The target is a VOC domain-containing protein from Ignavibacteriota.

Target sequence: MSVNIKRTGHTAIEVDDIKQSADFYINNFGFEEGYIAEDWGIVRKNGDDIAFIKKGVSHHPPHFGLRVNSNKEVEDAFNNLKDKVRILKELKMHRDNSYSFYFADPDGNVVELIYDPNNP

Starting minibinder: SELREAAREAVNRMSDEEVDRAFSGGLYKLKKGGSITDEEHEKLAKIIEEALDEDFDAIAEKLAPFITEEDFARIEARIVEAYAALH

A model of the two together, with the target as the first chain:
Amino acid sequence: MSVNIKRTGHTAIEVDDIKQSADFYINNFGFEEGYIAEDWGIVRKNGDDIAFIKKGVSHHPPHFGLRVNSNKEVEDAFNNLKDKVRILKELKMHRDNSYSFYFADPDGNVVELIYDPNNP
Amino acid sequence: SELREAAREAVNRMSDEEVDRAFSGGLYKLKKGGSITDEEHEKLAKIIEEALDEDFDAIAEKLAPFITEEDFARIEARIVEAYAALH
């Protein structure tokens, strides 16, 4: 069984210099500043985001997101993948009403599969 | 205080990732400024990761033994600033 991903559009990466990284995307690809500080930041374009966090600041790992259209699709993907991949964080309903889990892909990259009703 | 209340309201509307970045970033800045040690930062960053689904007051209570009210207020100000920029 497969889950039809709506879009990616949600990325969190570790960087050495937040402003330098944010300015790279703003100046070369037309992203708009969301927030830029020394320790973390976000740039956005058409509902897609790239979040930056300075190396050594947080224990929440870098990851990219796969967006789906409902809580049920998140749950179906979890049940399909739980025996095929390493689950890093179980299914969870978050404070902002998004629903997600985290897993490692075959190369060990951290992936969040998410439904966000505020950014479907 | 007004700042504390604004920070609480902001956190209630933030994603776990935003809460993580705001608190973890604030703790990192305190470490750079000498207010907490590397060891204290490491411990508190783990506490934040484990508490991302808790409300503002629960998180504040976990941090209170390790940082001053003045330093926590700096974190609160950063939370309010980030929330206003992003929401």
């Amino acid at each position: 069984m497969s889950v039809n991903i709506k879009r990616t559009g949600h990325t969190a990466i570790e960087v050495d210099d937040i402003k330098q990284s944010a300015d790279f995307y703003i100046n070369n690809f037309g992203f708009e500043e969301g927030y830029i500080a020394e320790d973390w930041g976000i740039v956005r374009k058409n509902g897609d985001d790239i979040a930056f966090i300075k190396k050594g600041v947080s224990h929440h790992p870098p990851h990219f997101g796969l967006r789906v259209n409902s809580n049920k699709e998140v749950e179906d993907a979890f049940n399909n993948l739980k025996d095929k991949v390493r689950i890093l964080k179980e299914l969870k309903m978050h404070r902002d009403n998004s629903y997600s889990f985290y897993f490692a892909d075959p190369d060990g990259n951290v992936v969040e599969l998410i439904y966000d009703p505020n950014n479907p | 205080s007004e700042l504390r209340e604004a920070a609480r309201e902001a956190v209630n509307r933030m994603s776990d990732e935003e809460v993580d970045r705001a608190f973890s970033g604030g703790l990192y800045k305190l470490k750079k400024g000498g207010s907490i040690t590397d060891e204290e930062h490491e411990k508190l960053a783990k506490i934040i990761e484990e508490a991302l689904d808790e409300d503002f007051d629960a998180i504040a209570e976990k941090l209170a033994p390790f940082i001053t009210e003045e330093d926590f207020a700096r974190i609160e100000a950063r939370i309010v600033e980030a929330y206003a920029a992003l929401h």

Every structure and every effect on binding described here is a computational prediction, not a measurement.

Step 1. In helix 2 of the binder, S24 rests against the target's V57 and S58. What follows from the mutation S to L at position 24?

Result: The variant is predicted to bind worse than the parent, the best design so far, and is dropped. Leucine touches the same loop residues, but the binder's R21 loses its backbone hydrogen bond to target W40. The extra bulk may displace the helix.

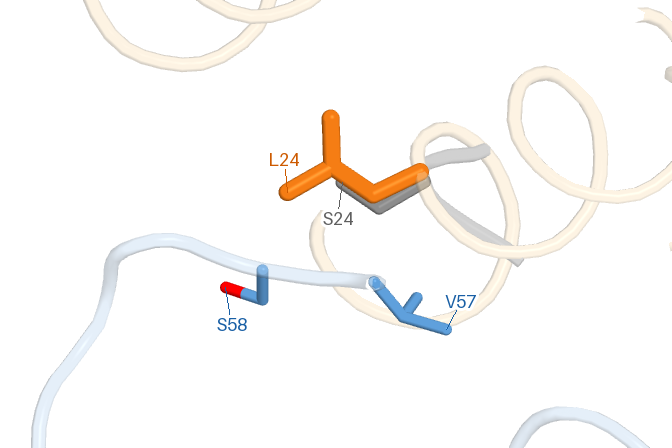
S to L at position 24 beside V57 and S58, with the old side chain gray, the new one orange and target residues blue. Dashes in these pictures mark polar contacts in a single prediction; the description keeps to bonds found in a majority of the models.

Step 2. The binder's N12, in helix 1, only grazes target R95. How does N to I at position 12 fare?

Result: It is predicted to bind far worse, and the parent stays. No reliable bound arrangement emerges, which the loss of so faint a contact does not explain.

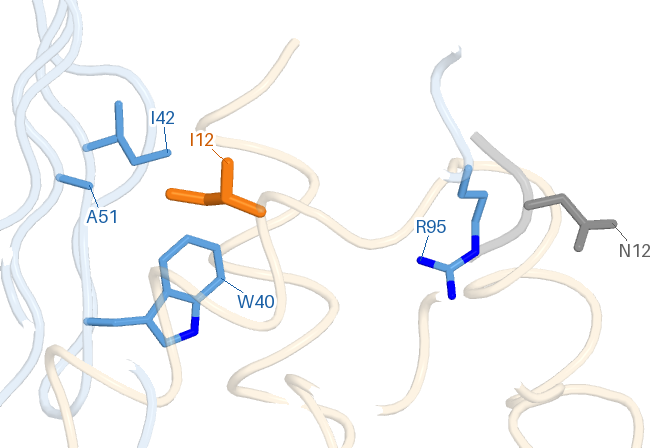
N to I at position 12, overlaid on the parent's pose, with target W40, I42, A51 and R95.

Step 3. In helix 3, binder E49 lies against target H59 and forms a salt bridge with K89. What does E to L at position 49 do?

Result: The mutation is discarded, being predicted to bind far worse, with no dependable placement on the target. Leucine may give up the polar interaction without supplying enough packing in return.

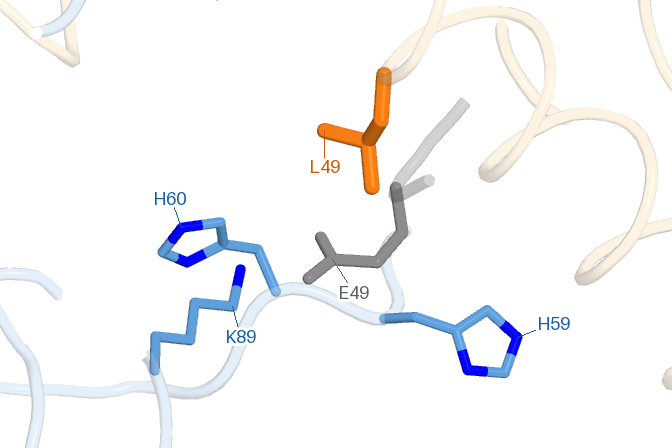
E to L at position 49, overlaid on the parent's pose, with target H59, H60 and K89.

Step 4. Binder L86, in helix 5, nestles among the target's G34, Y35, W40, I42 and R44, with a backbone hydrogen bond to R44. What happens with L to Q at position 86?

Result: The variant is predicted to bind about as well, and the parent stays. Glutamine touches only W40. Its similar size may help, but the contacts do not explain why it costs so little.

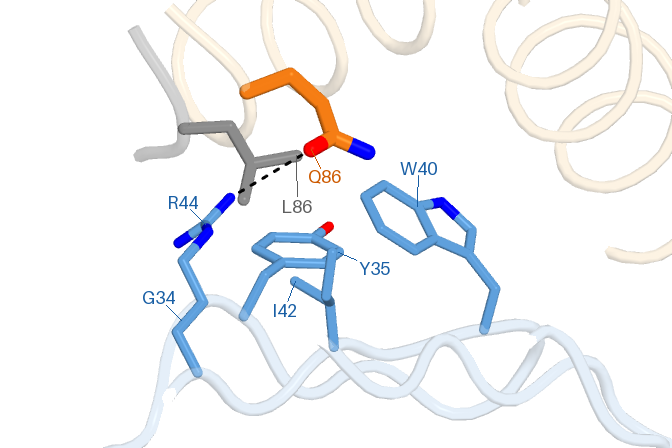
L to Q at position 86, with target G34, Y35, W40, I42 and R44.

Step 5. Binder K29, in helix 2, makes a salt bridge with target E38. What is the effect of K to Q at position 29?

Result: This design is predicted to bind better and becomes the parent. Glutamine holds E38 through a hydrogen bond. A shorter, neutral donor may suit this loop because it has less flexibility to lose on binding.

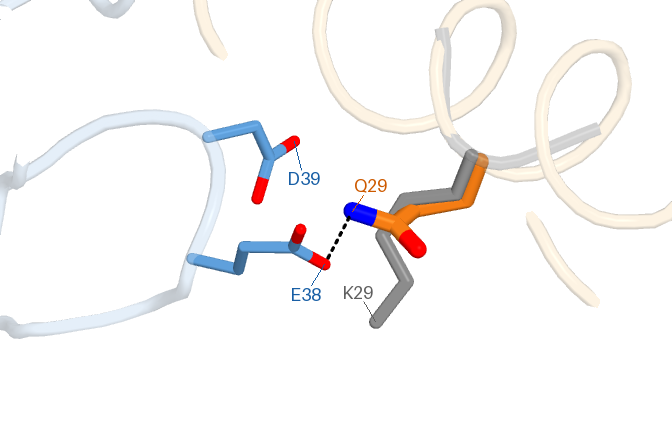
K to Q at position 29, with target E38 and D39.

Step 6. Binder S24 still sits against target V57 and S58. How does S to V at position 24 compare?

Result: Valine is predicted to bind worse and is not kept. It preserves both contacts, but binder D20 leaves target H60 and the backbone bond from R21 to target W40 disappears. As with leucine, a larger side chain seems to disturb its neighbours.

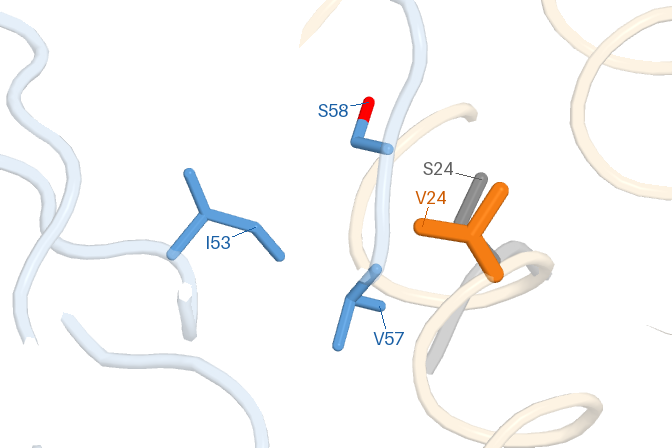
S to V at position 24, with target I53, V57 and S58.

Step 7. In helix 2, binder V19 brushes target R95, while S24 meets V57 and S58. What comes of combining V to Y at position 19 with S to N at position 24?

Result: The pair is predicted to bind worse, so neither is carried forward. Tyrosine lies against R95, asparagine keeps only V57, and binder E42 loses its hydrogen bond to target H59. The outcome fits a preference for serine at 24, though either mutation could be responsible.

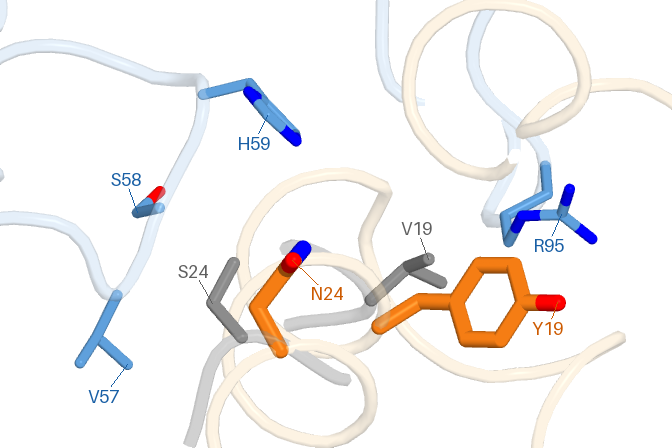
V to Y at position 19 and S to N at position 24, with target V57, S58, H59 and R95.

Step 8. Binder A82, in helix 5, faces the target's aromatic Y35 and W40. What does A to N at position 82 bring?

Result: Predicted binding hardly moves, and alanine stays. Asparagine touches both rings and hydrogen bonds to Y35. Losses elsewhere, including the bond from binder E17 to target Y102, may cancel that gain.

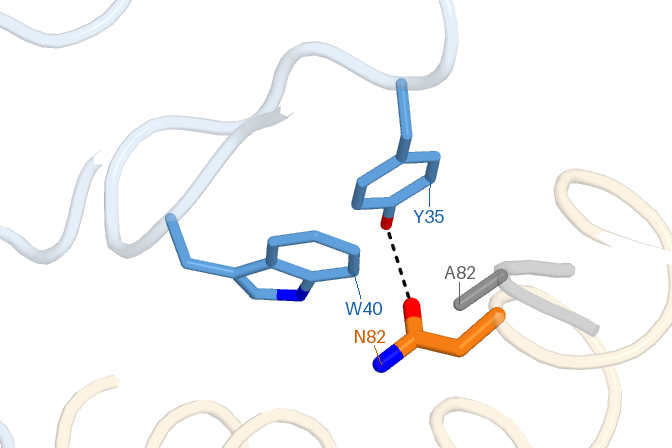
A to N at position 82, with target Y35 and W40.

Step 9. With binder A82 against the same target rings, what about A to D at position 82?

Result: Aspartate is predicted to bind far worse and is rejected. It also hydrogen bonds to Y35, but loses W40. Since the similarly shaped asparagine is tolerated, charge is the likely cause: a carboxylate is costly to shield from water, and the target's acidic D39 is in the vicinity.

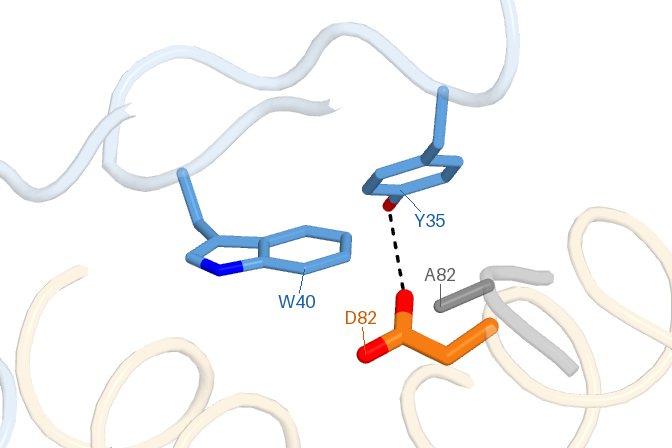
A to D at position 82, with target Y35 and W40.

Step 10. Binder L86 occupies the patch formed by target G34, Y35, W40, I42 and R44. How does L to F at position 86 turn out?

Result: The parent stays, as the variant is predicted to bind far worse. Phenylalanine retains I42 and R44 but loses G34, Y35 and W40. The rigid ring probably cannot settle where leucine does.

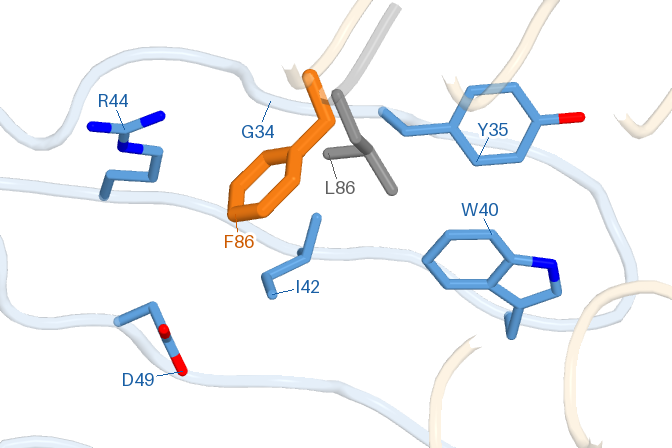
L to F at position 86, with target G34, Y35, W40, I42, R44 and D49.

Step 11. Binder M14, in the loop after helix 1, hydrogen bonds through its backbone to target R95. What follows from M to E at position 14?

Result: The design is predicted to bind about the same and is not adopted. The bond to R95 survives, probably because it depends little on the side chain.

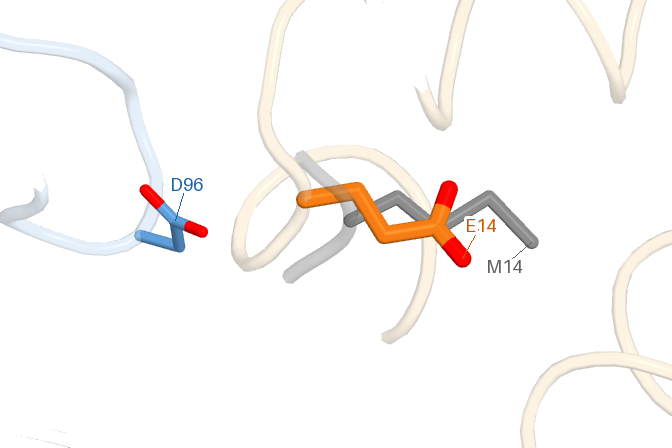
M to E at position 14, with target D96.

Step 12. Binder L86 still spans the target's strand surface around W40 and I42. What does L to S at position 86 do?

Result: Serine is predicted to bind far worse, and leucine remains. Only a hydrogen bond to target R44 is left. Since glutamine is tolerated, the trouble is probably serine's small size more than its polarity.

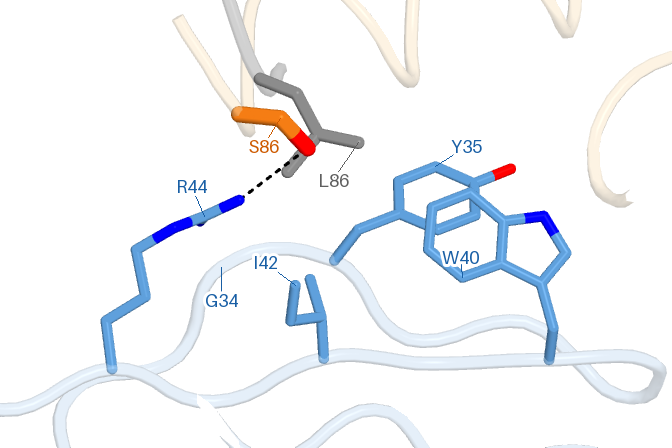
L to S at position 86, with target G34, Y35, W40, I42 and R44.

Step 13. In the current parent, binder E49 leans on target H59 without a salt bridge to K89. What is the effect of E to Y at position 49?

Result: The variant is predicted to bind better and takes over as parent. Tyrosine lies across target H59, H60, P61 and K89, while binder H41 regains its hold on target V57. A broad ring with a polar tip plausibly suits this histidine and proline loop in a way that leucine does not.

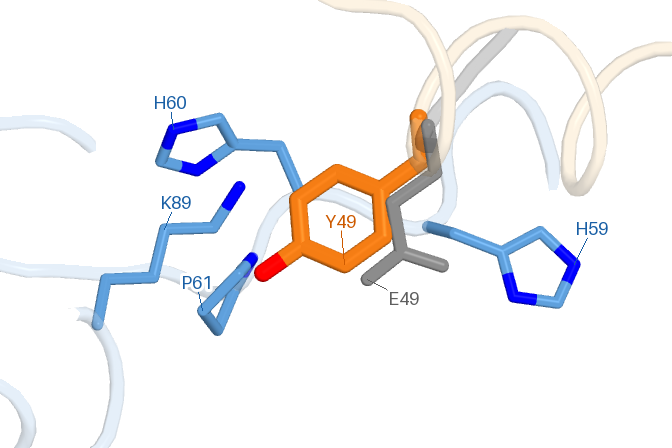
E to Y at position 49, with target H59, H60, P61 and K89.

Step 14. In helix 3, binder H41 touches target V57 and hydrogen bonds to its backbone, while binder K46 lies against target H59. What happens with H to I at position 41 plus K to L at position 46?

Result: Together they are predicted to bind far worse, yielding no trustworthy complex, and both are dropped. Isoleucine cannot make histidine's side-chain hydrogen bond, which may matter, but the two mutations cannot be judged separately.

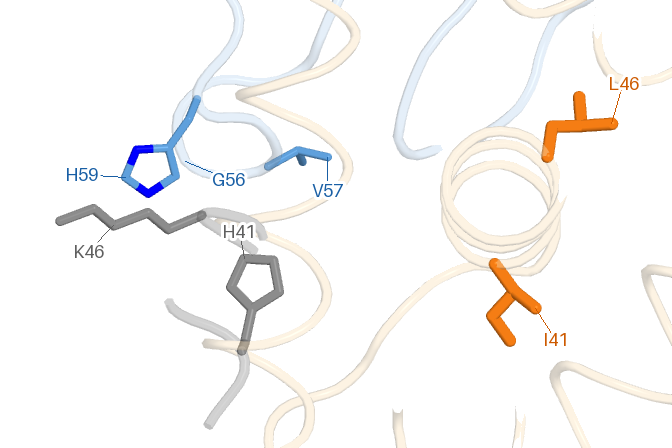
H to I at position 41 and K to L at position 46, overlaid on the parent's pose, with target G56, V57 and H59.

Step 15. Binder D20, in helix 2, hydrogen bonds to target S58 and touches H60, while binder L86 covers the patch around target W40. How do D to H at position 20 and L to M at position 86 fare together?

Result: This combination is predicted to bind worse and is set aside. Histidine keeps aspartate's contacts. Methionine retains Y35, W40, I42 and the backbone bond to R44, but no longer packs against G34 or R44. Binder H41 also loses its bond to target V57. Looser packing may contribute, though neither mutation is isolated.

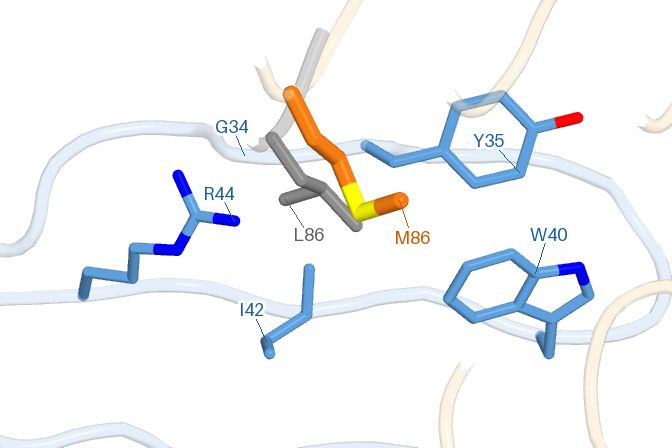
L to M at position 86, with target G34, Y35, W40, I42 and R44.

Step 16. Binder R21, in helix 2, rests on target W40 and shares a backbone hydrogen bond with it, while binder A45, in helix 3, just skims target V57 and H59. What comes of R to F at position 21 with A to S at position 45?

Result: The pair is predicted to bind better, and both enter the parent. Phenylalanine gives up the hydrogen bond but contacts W40, I53 and S58, and serine hydrogen bonds to H59. A ring on a largely nonpolar surface and a hydroxyl beside a histidine could each help, so the credit cannot be assigned.

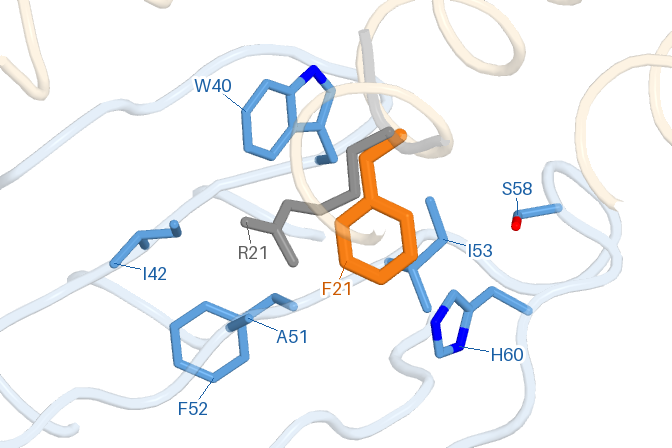
R to F at position 21, with target W40, I42, A51, F52, I53, S58 and H60.

Step 17. Binder E18, in helix 2, makes only glancing contact with target W40, I42 and R44. What does E to D at position 18 change?

Result: It is predicted to bind about equally well, and the parent stays. Aspartate touches W40 and keeps the same charge, which may explain the small effect.

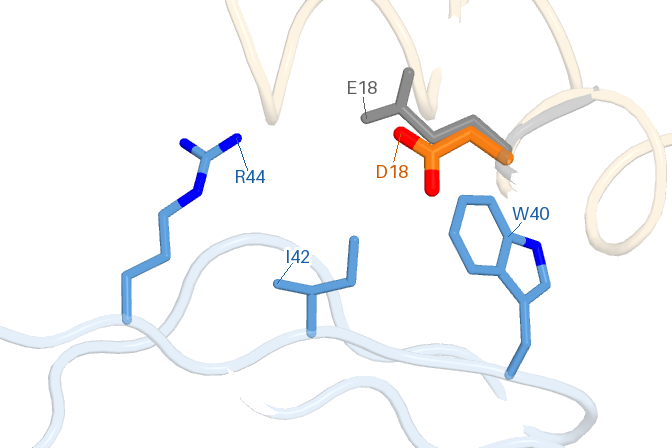
E to D at position 18, with target W40, I42 and R44.

The best design is the one from step 16, which is predicted to bind far better than the start and has a confidently modelled interface. It carries R to F at position 21, K to Q at position 29, A to S at position 45 and E to Y at position 49.

Final sequence: SELREAAREAVNRMSDEEVDFAFSGGLYQLKKGGSITDEEHEKLSKIIYEALDEDFDAIAEKLAPFITEEDFARIEARIVEAYAALH

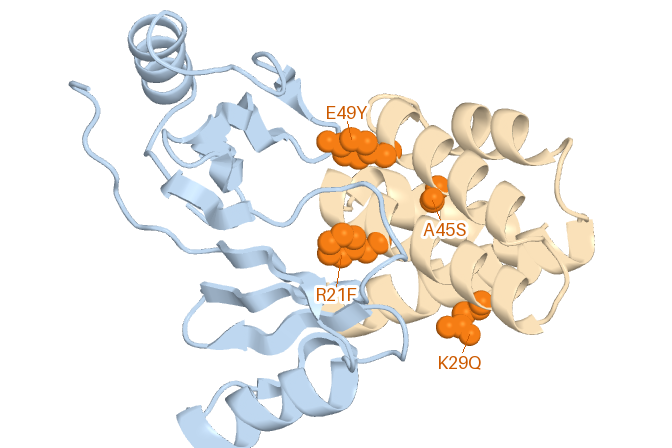
The whole final complex, with the target pale blue, the binder pale orange and the side chains that differ from the start as orange spheres.

For this target, the predictions favor covering the strand surface around Y35, W40 and I42 with the binder's medium-sized L86 and a small, uncharged residue at 82. Along the target loop from V57 to P61, they favor the binder's small S24 and aromatic Y49, while the target's acidic E38 and D39 suit a neutral hydrogen bond donor such as Q29. The binder's F21 on target W40 and I53, and its S45 beside target H59, are supported only as a pair.

Polar contacts complete the modelled interface, although their side chains are not tested singly: binder D16 meets target K92, H94 and R95, E17 meets H10 and H63, D20 meets S58, and H41 meets the backbone of V57. On the binder, the predictions argue against enlarging position 24, negative charge at 82, phenylalanine or serine at 86, isoleucine at 12, leucine at 49, and aliphatic replacements at 41 and 46 together.